User: The target is 3-dehydroquinate dehydratase from Rhodanobacteraceae: MSILIVHGPHAAGHSPTQDLLRQLQQQAHAAGRMLELRTCGDLRDFVVQVCAANSDRTDMVLLDPGDLSPQIRAHPEAGLADALDQLDAPYIEVHEAFGAELERGASIHHAPVATVIINGNIASSYRIGLSIALRQLAADHRRNDGTPVQPNGPQDSEVVPRSSVSG

The starting nanobody is: DVQLVESGGGVVQPGGSLRLSCVASGYTVSDVINGWYRQAPGKEREKVAHINRRGDTLYADSAKGRFTISRDESKNTVYLQMNSLRPEDTAAYYCRANDKDSNRIYWGQGTLVTVSS

Here is the predicted structure of the unmutated complex.
């Protein structure tokens, strides 16, 4: 039960801070999930880590290509599209710049669960992306139970039906 | 219309074997990523194995060396051969199809496996 962040290179001062990563780990832990981070220095390493997510017990991937987005578009032979196509876990893209999103690449066959772009603010993109991931994993857990779905609080069906009886 | 129907579960003694089957309709098993998952009482559902569209297999550590995922395209069926079964393998087992082209995931209804003496 884990969420994997695959983290590409960012310009100085634009990387997720250590405090942000601690906050995200605390949030995931409070929801009963482990959060793992794989830092990648180049496109080859980024593709390797996406492929490796299949060998881990990864339930969701947060994909942060950082500065790699133009290289990914320019170098389809690096194999990221195929790696995403074979990835069994769903994924969410997080970005700090419009136009950085990978899902518009010519060779990518399916969309992520979500693409989060908060211009100039990678931290907000991570927070929103993690919230989406946790909500999706909670929904998937309910469907996998095999019994009537109950969220982490009262369902609407637990409300007493509005019927009035007048004697 | 998409359906996944599991069968082959049952009660077996420790050390025994079972073969689970998942018969698919509405899609071709070689066009999707096929998986087997299990959920023991009071536990979260966990991946046991998957076979991707190229035929590459992956196993959870708890299953390696004892379980084998396979598919038979002529019968449109995915199998999980479970050997050397242990009480901790007791769970409901579910097959899962991940159709990357449509971005849809399909689940079977489950088949119960109980390992006890």

Where does it sit?

Model: It lies against helix and loop residues of the target, including N54, R57, the stretch from D82 to D88, and H110. Numbering runs sequentially along each chain, with no antibody scheme. All structures and outcomes here are model predictions, untested by experiment.

User: What does R to H at position 96 do?

Model: This mutant is expected to be a much weaker binder. R96, in CDR3, forms a salt bridge with the target's D88. Histidine is shorter and mostly neutral, so it probably cannot replace that pairing, and no reliable pose emerges.

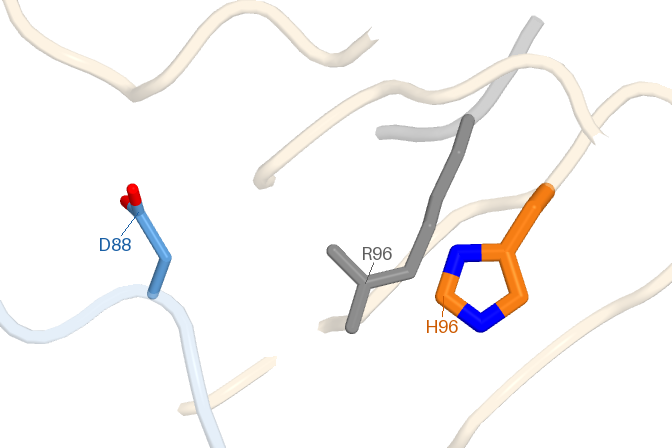
R to H at position 96, with the old side chain gray, the new one orange and the target's D88 blue. The close-ups each come from a single predicted structure, whose polar contacts are dashed; the text follows the consensus of the predictions, so the two can differ.

User: And I to R at position 33?

Model: Much weaker binding is expected. I33, in CDR1, rests against the target's D88. Arginine could in principle pair with that acid, but its placement is uncertain, and it may simply be too long.

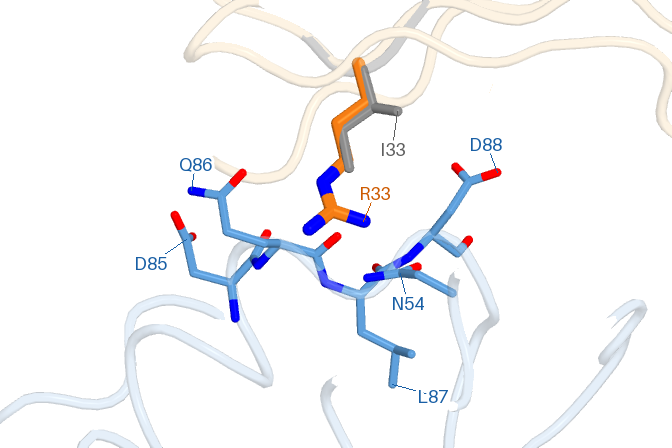
I to R at position 33, overlaid on the earlier pose near target residues D85 to D88.

User: What about R to E at position 96?

Model: It is expected to bind far more weakly. The mutation puts a negative charge where arginine pairs with the target's D88, plausibly turning attraction into repulsion. The model cannot settle on a pose.

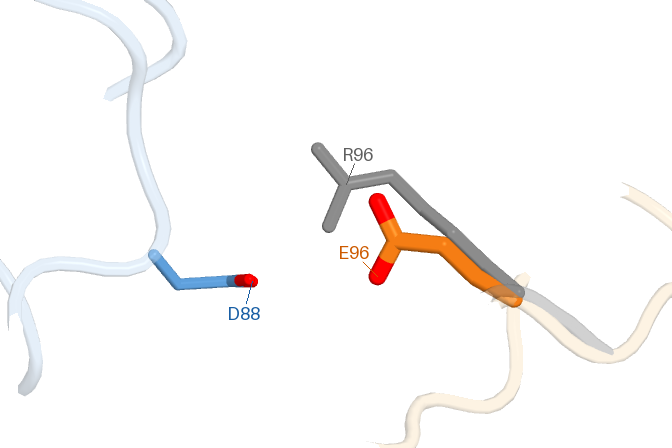
R to E at position 96, overlaid on the earlier pose beside the target's D88.

User: K to V at position 100?

Model: A weaker binder is expected. K100, in CDR3, hydrogen-bonds to the target's L87 backbone and to H110, which it also lies against. Valine has neither the reach nor the amino group for this, though the mutant's pose is uncertain.

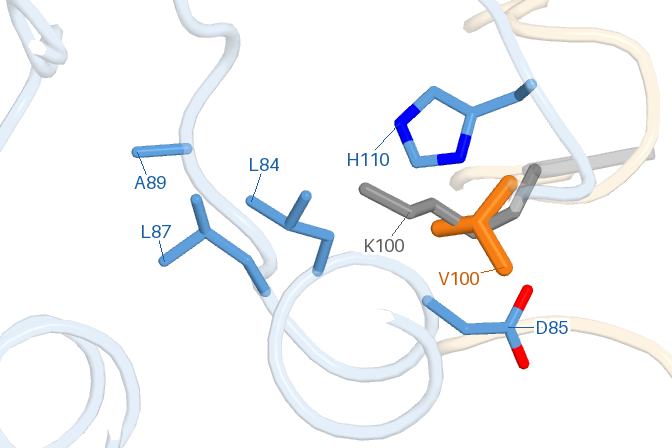
K to V at position 100, overlaid on the earlier pose near the target's L87 and H110.

User: How does L to T at position 58 fare?

Model: The mutant is expected to be a far weaker binder. L58, in CDR2, sits against the target's N54. Smaller, more polar threonine may cover it poorly, but there is no dependable pose to confirm that.

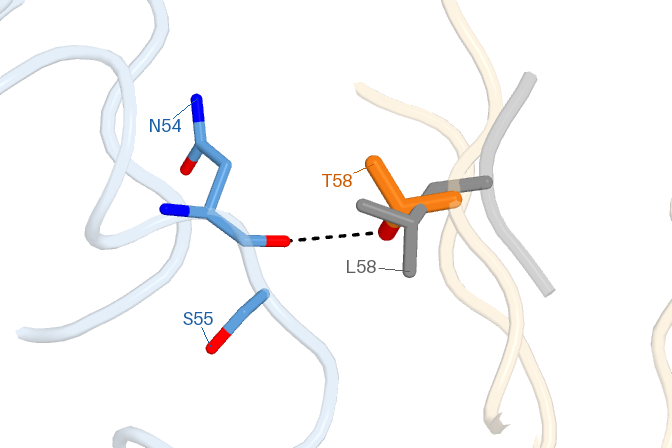
L to T at position 58, with the target's N54 and S55.

User: I to V at position 33?

Model: Predicted binding is much weaker. Valine is just one carbon smaller, yet the model no longer places the nanobody with confidence. Together with the arginine result, this suggests that packing against the target's D88 needs a close fit.

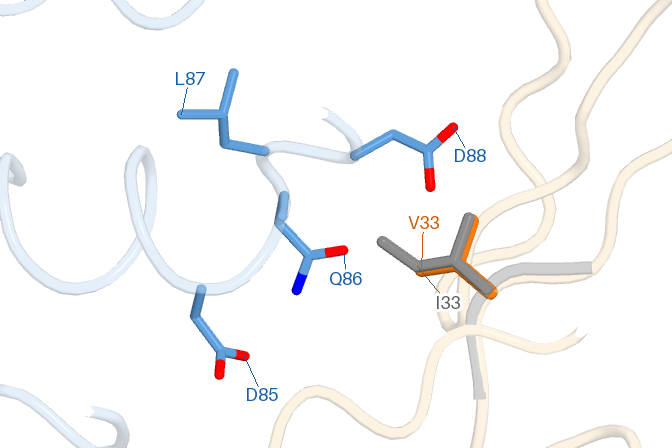
I to V at position 33, overlaid on the earlier pose near target residues D85 to D88.

User: N to S at position 98?

Model: This one is expected to be a much stronger binder, and it becomes the working design. In CDR3, N98 hydrogen-bonds to the target's D88 through both that residue's backbone and its side chain; serine keeps only the backbone bond. The pose shifts, the binder's N103 gains a hydrogen bond to the target's A111 backbone, and K100 loses its bond to the target's H110. The benefit may come from this repositioning.

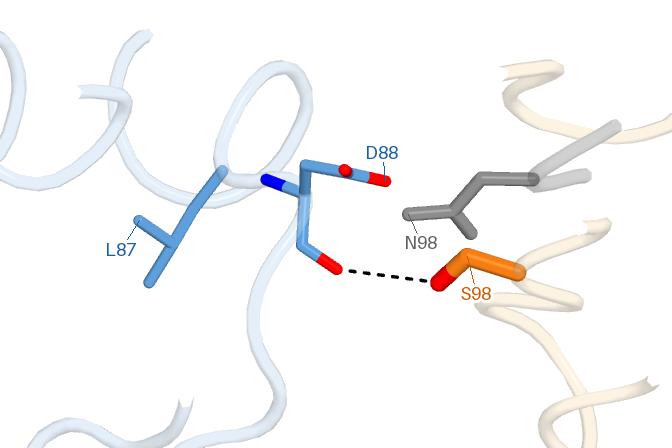
N to S at position 98, with the target's L87 and D88.

User: R to I at position 104?

Model: It is expected to be a much weaker binder than the working design. R104, in CDR3, only grazes the target's N152 and G153, and the mutant has no reliable pose. Such slight contacts do not explain the loss.

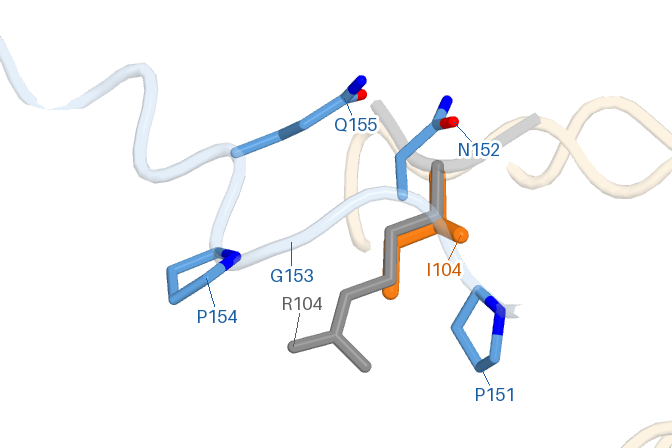
R to I at position 104, overlaid on the earlier pose near target residues P151 to Q155.

User: What happens with R to N at position 96?

Model: Expected binding is far weaker. In the working design, R96 both forms a salt bridge with the target's D88 and hydrogen-bonds to its backbone. Short, uncharged asparagine probably cannot do both jobs, and the pose becomes uncertain.

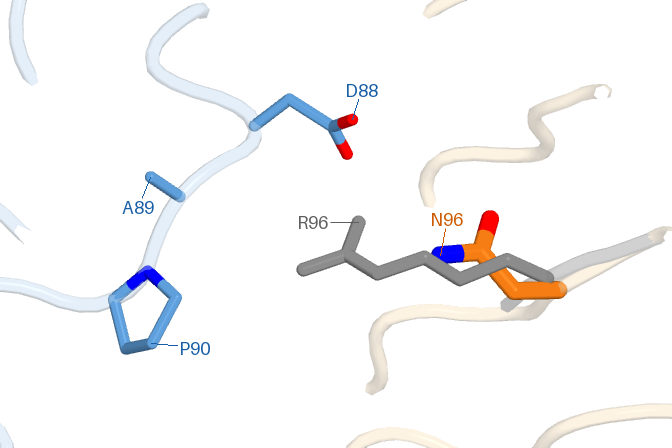
R to N at position 96, overlaid on the earlier pose near the target's D88, A89 and P90.

User: I to V at position 105?

Model: A stronger binder is expected, so the working design now carries S98 and V105. I105, in CDR3, merely brushes the target's D140 and R143. With valine the pose shifts and the side chain settles against the target's P90, whose nonpolar ring is plausibly a better partner than those charged residues.

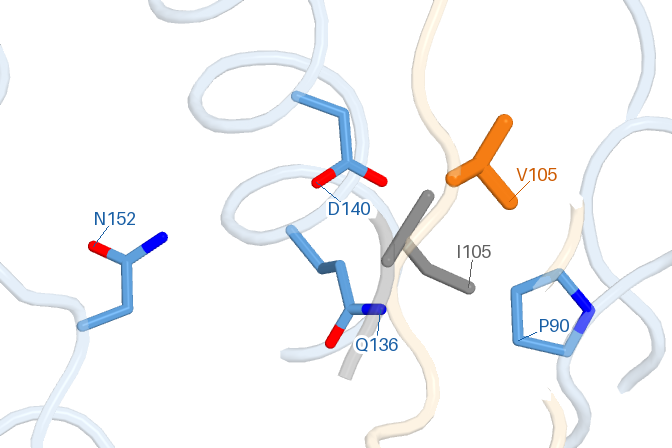
I to V at position 105, with the target's P90, Q136 and D140.

User: I to F at position 33?

Model: This mutant is expected to bind much more weakly. I33 now lies against both Q86 and D88 of the target, where an aromatic ring may be too bulky. As with arginine and valine, no trustworthy pose emerges.

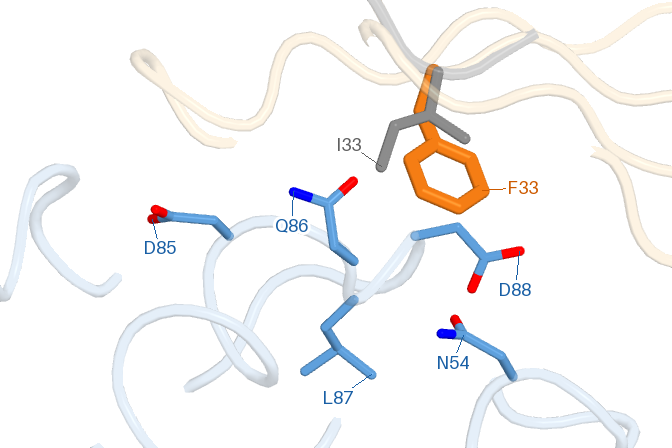
I to F at position 33, overlaid on the earlier pose near target residues D85 to D88.

User: And K to L at position 100?

Model: A far weaker binder is expected. K100 now hydrogen-bonds to the backbones of the target's L84 and L87 while resting against D85 and H110. Leucine, like valine, cannot make those side-chain bonds, which may be why the model finds no firm placement.

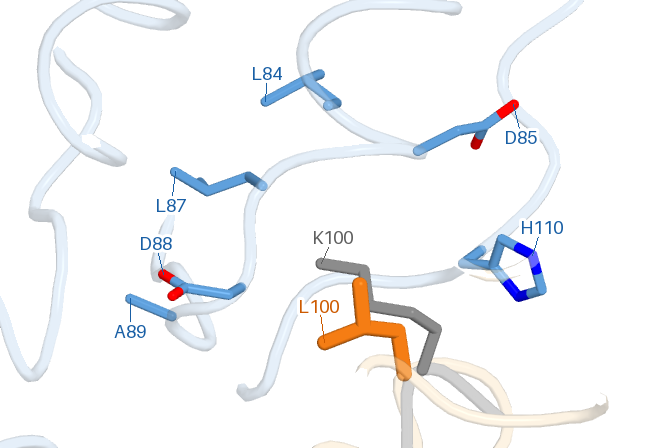
K to L at position 100, overlaid on the earlier pose near the target's L84, D85, L87 and H110.

User: H to R at position 50?

Model: It is expected to be a weaker binder. H50, in CDR2, touches the target's N54 and D88 and hydrogen-bonds to D88. Arginine makes a salt bridge with D88 but leaves N54, and the pose shifts. The binder's Y37 loses its hydrogen bond to D88, R96 loses its bond to the D88 backbone, and I33 parts from the target's Q86. The new charge pair seems to cost more than it adds.

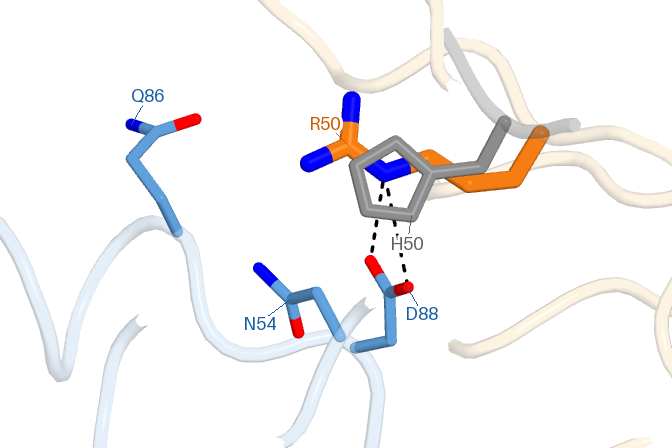
H to R at position 50, with the target's N54, Q86 and D88.

User: S to F at position 98?

Model: Stronger binding is expected, and the working design takes on F98 alongside V105. Serine touches the target's D88 and hydrogen-bonds to its backbone; phenylalanine gives up the bond but spreads across D88, A89 and P90. As the pose shifts, I33 leaves the target's Q86, and the binder's D101 and N103 lose hydrogen bonds to the target's H110 and P112 backbone, respectively. The broader nonpolar contact apparently outweighs these losses.

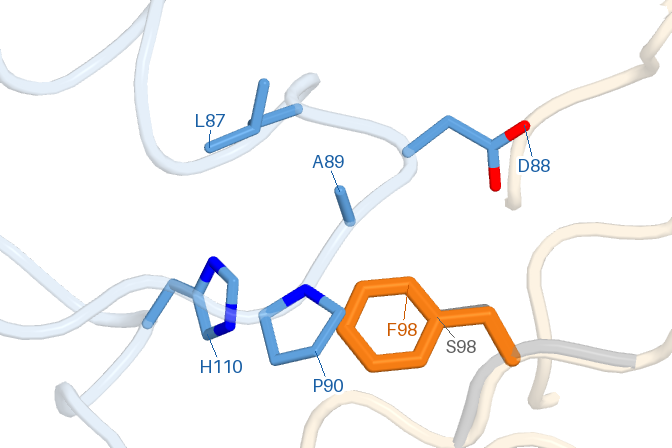
S to F at position 98, with the old binder overlaid on the new pose near the target's D88, A89 and P90.

User: R to I at position 96?

Model: The mutant is expected to be a much weaker binder. Isoleucine can offer the target's D88 neither arginine's salt bridge nor its hydrogen bond, and the pose is again unresolved. Every replacement tried here lacks a long, positive side chain.

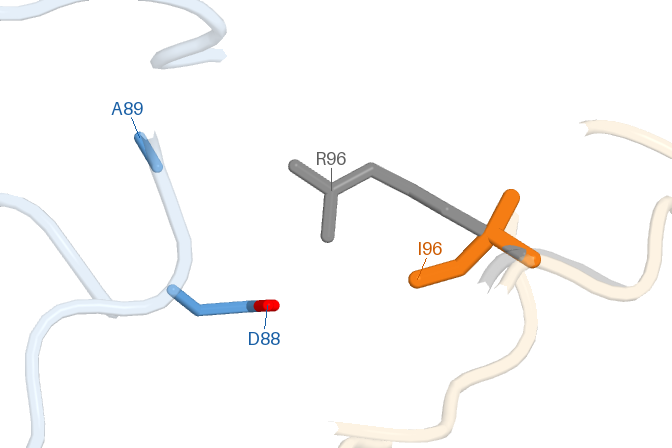
R to I at position 96, overlaid on the earlier pose near the target's D88 and A89.

User: F to Q at position 98?

Model: Much weaker binding is expected. Glutamine still touches the target's D88 and A89 and adds a hydrogen bond to the A89 backbone, but loses P90. The binder's I33 and N52 gain contact with the target's Q86, and D101 regains its bond to the target's H110. Extra hydrogen bonds apparently do not make up for the ring.

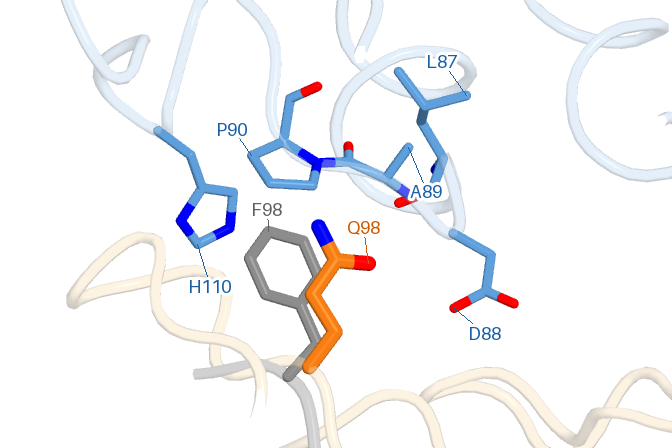
F to Q at position 98, with the target's D88, A89 and P90.

User: Which design comes out best, and what does this target want?

Model: The best carries N to F at position 98, reached by way of serine, and I to V at position 105. It has a confidently modelled interface and is expected to be a much stronger binder than the start: DVQLVESGGGVVQPGGSLRLSCVASGYTVSDVINGWYRQAPGKEREKVAHINRRGDTLYADSAKGRFTISRDESKNTVYLQMNSLRPEDTAAYYCRAFDKDSNRVYWGQGTLVTVSS

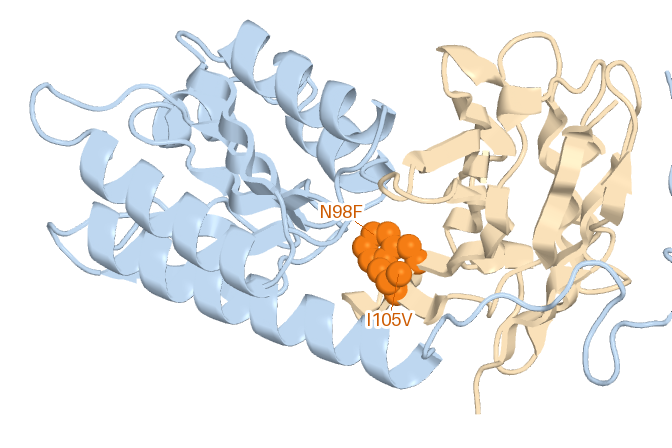
The final complex, with the target pale blue, the binder pale orange and the side chains that differ from the start as orange spheres.

The predictions favor surrounding the target's D88 with the binder's I33, Y37, K47, H50, R96 and F98. They call for arginine's charge and reach at 96, isoleucine's fit at 33, and histidine over arginine at 50. Lysine suits 100, bonding to the target's L84 and L87 backbones, and leucine suits 58, against the target's N54. An aromatic ring at 98 covers the target's A89 and P90. Valine is preferred at 105 and arginine at 104, although the final contacts explain neither, and R104 even lies near the like charge of the target's R143.

The changes to avoid, according to these predictions, are removing the positive charge at 96, resizing 33, shrinking 58, putting nonpolar side chains at 100 or 104, and trading the ring at 98 for a polar amide.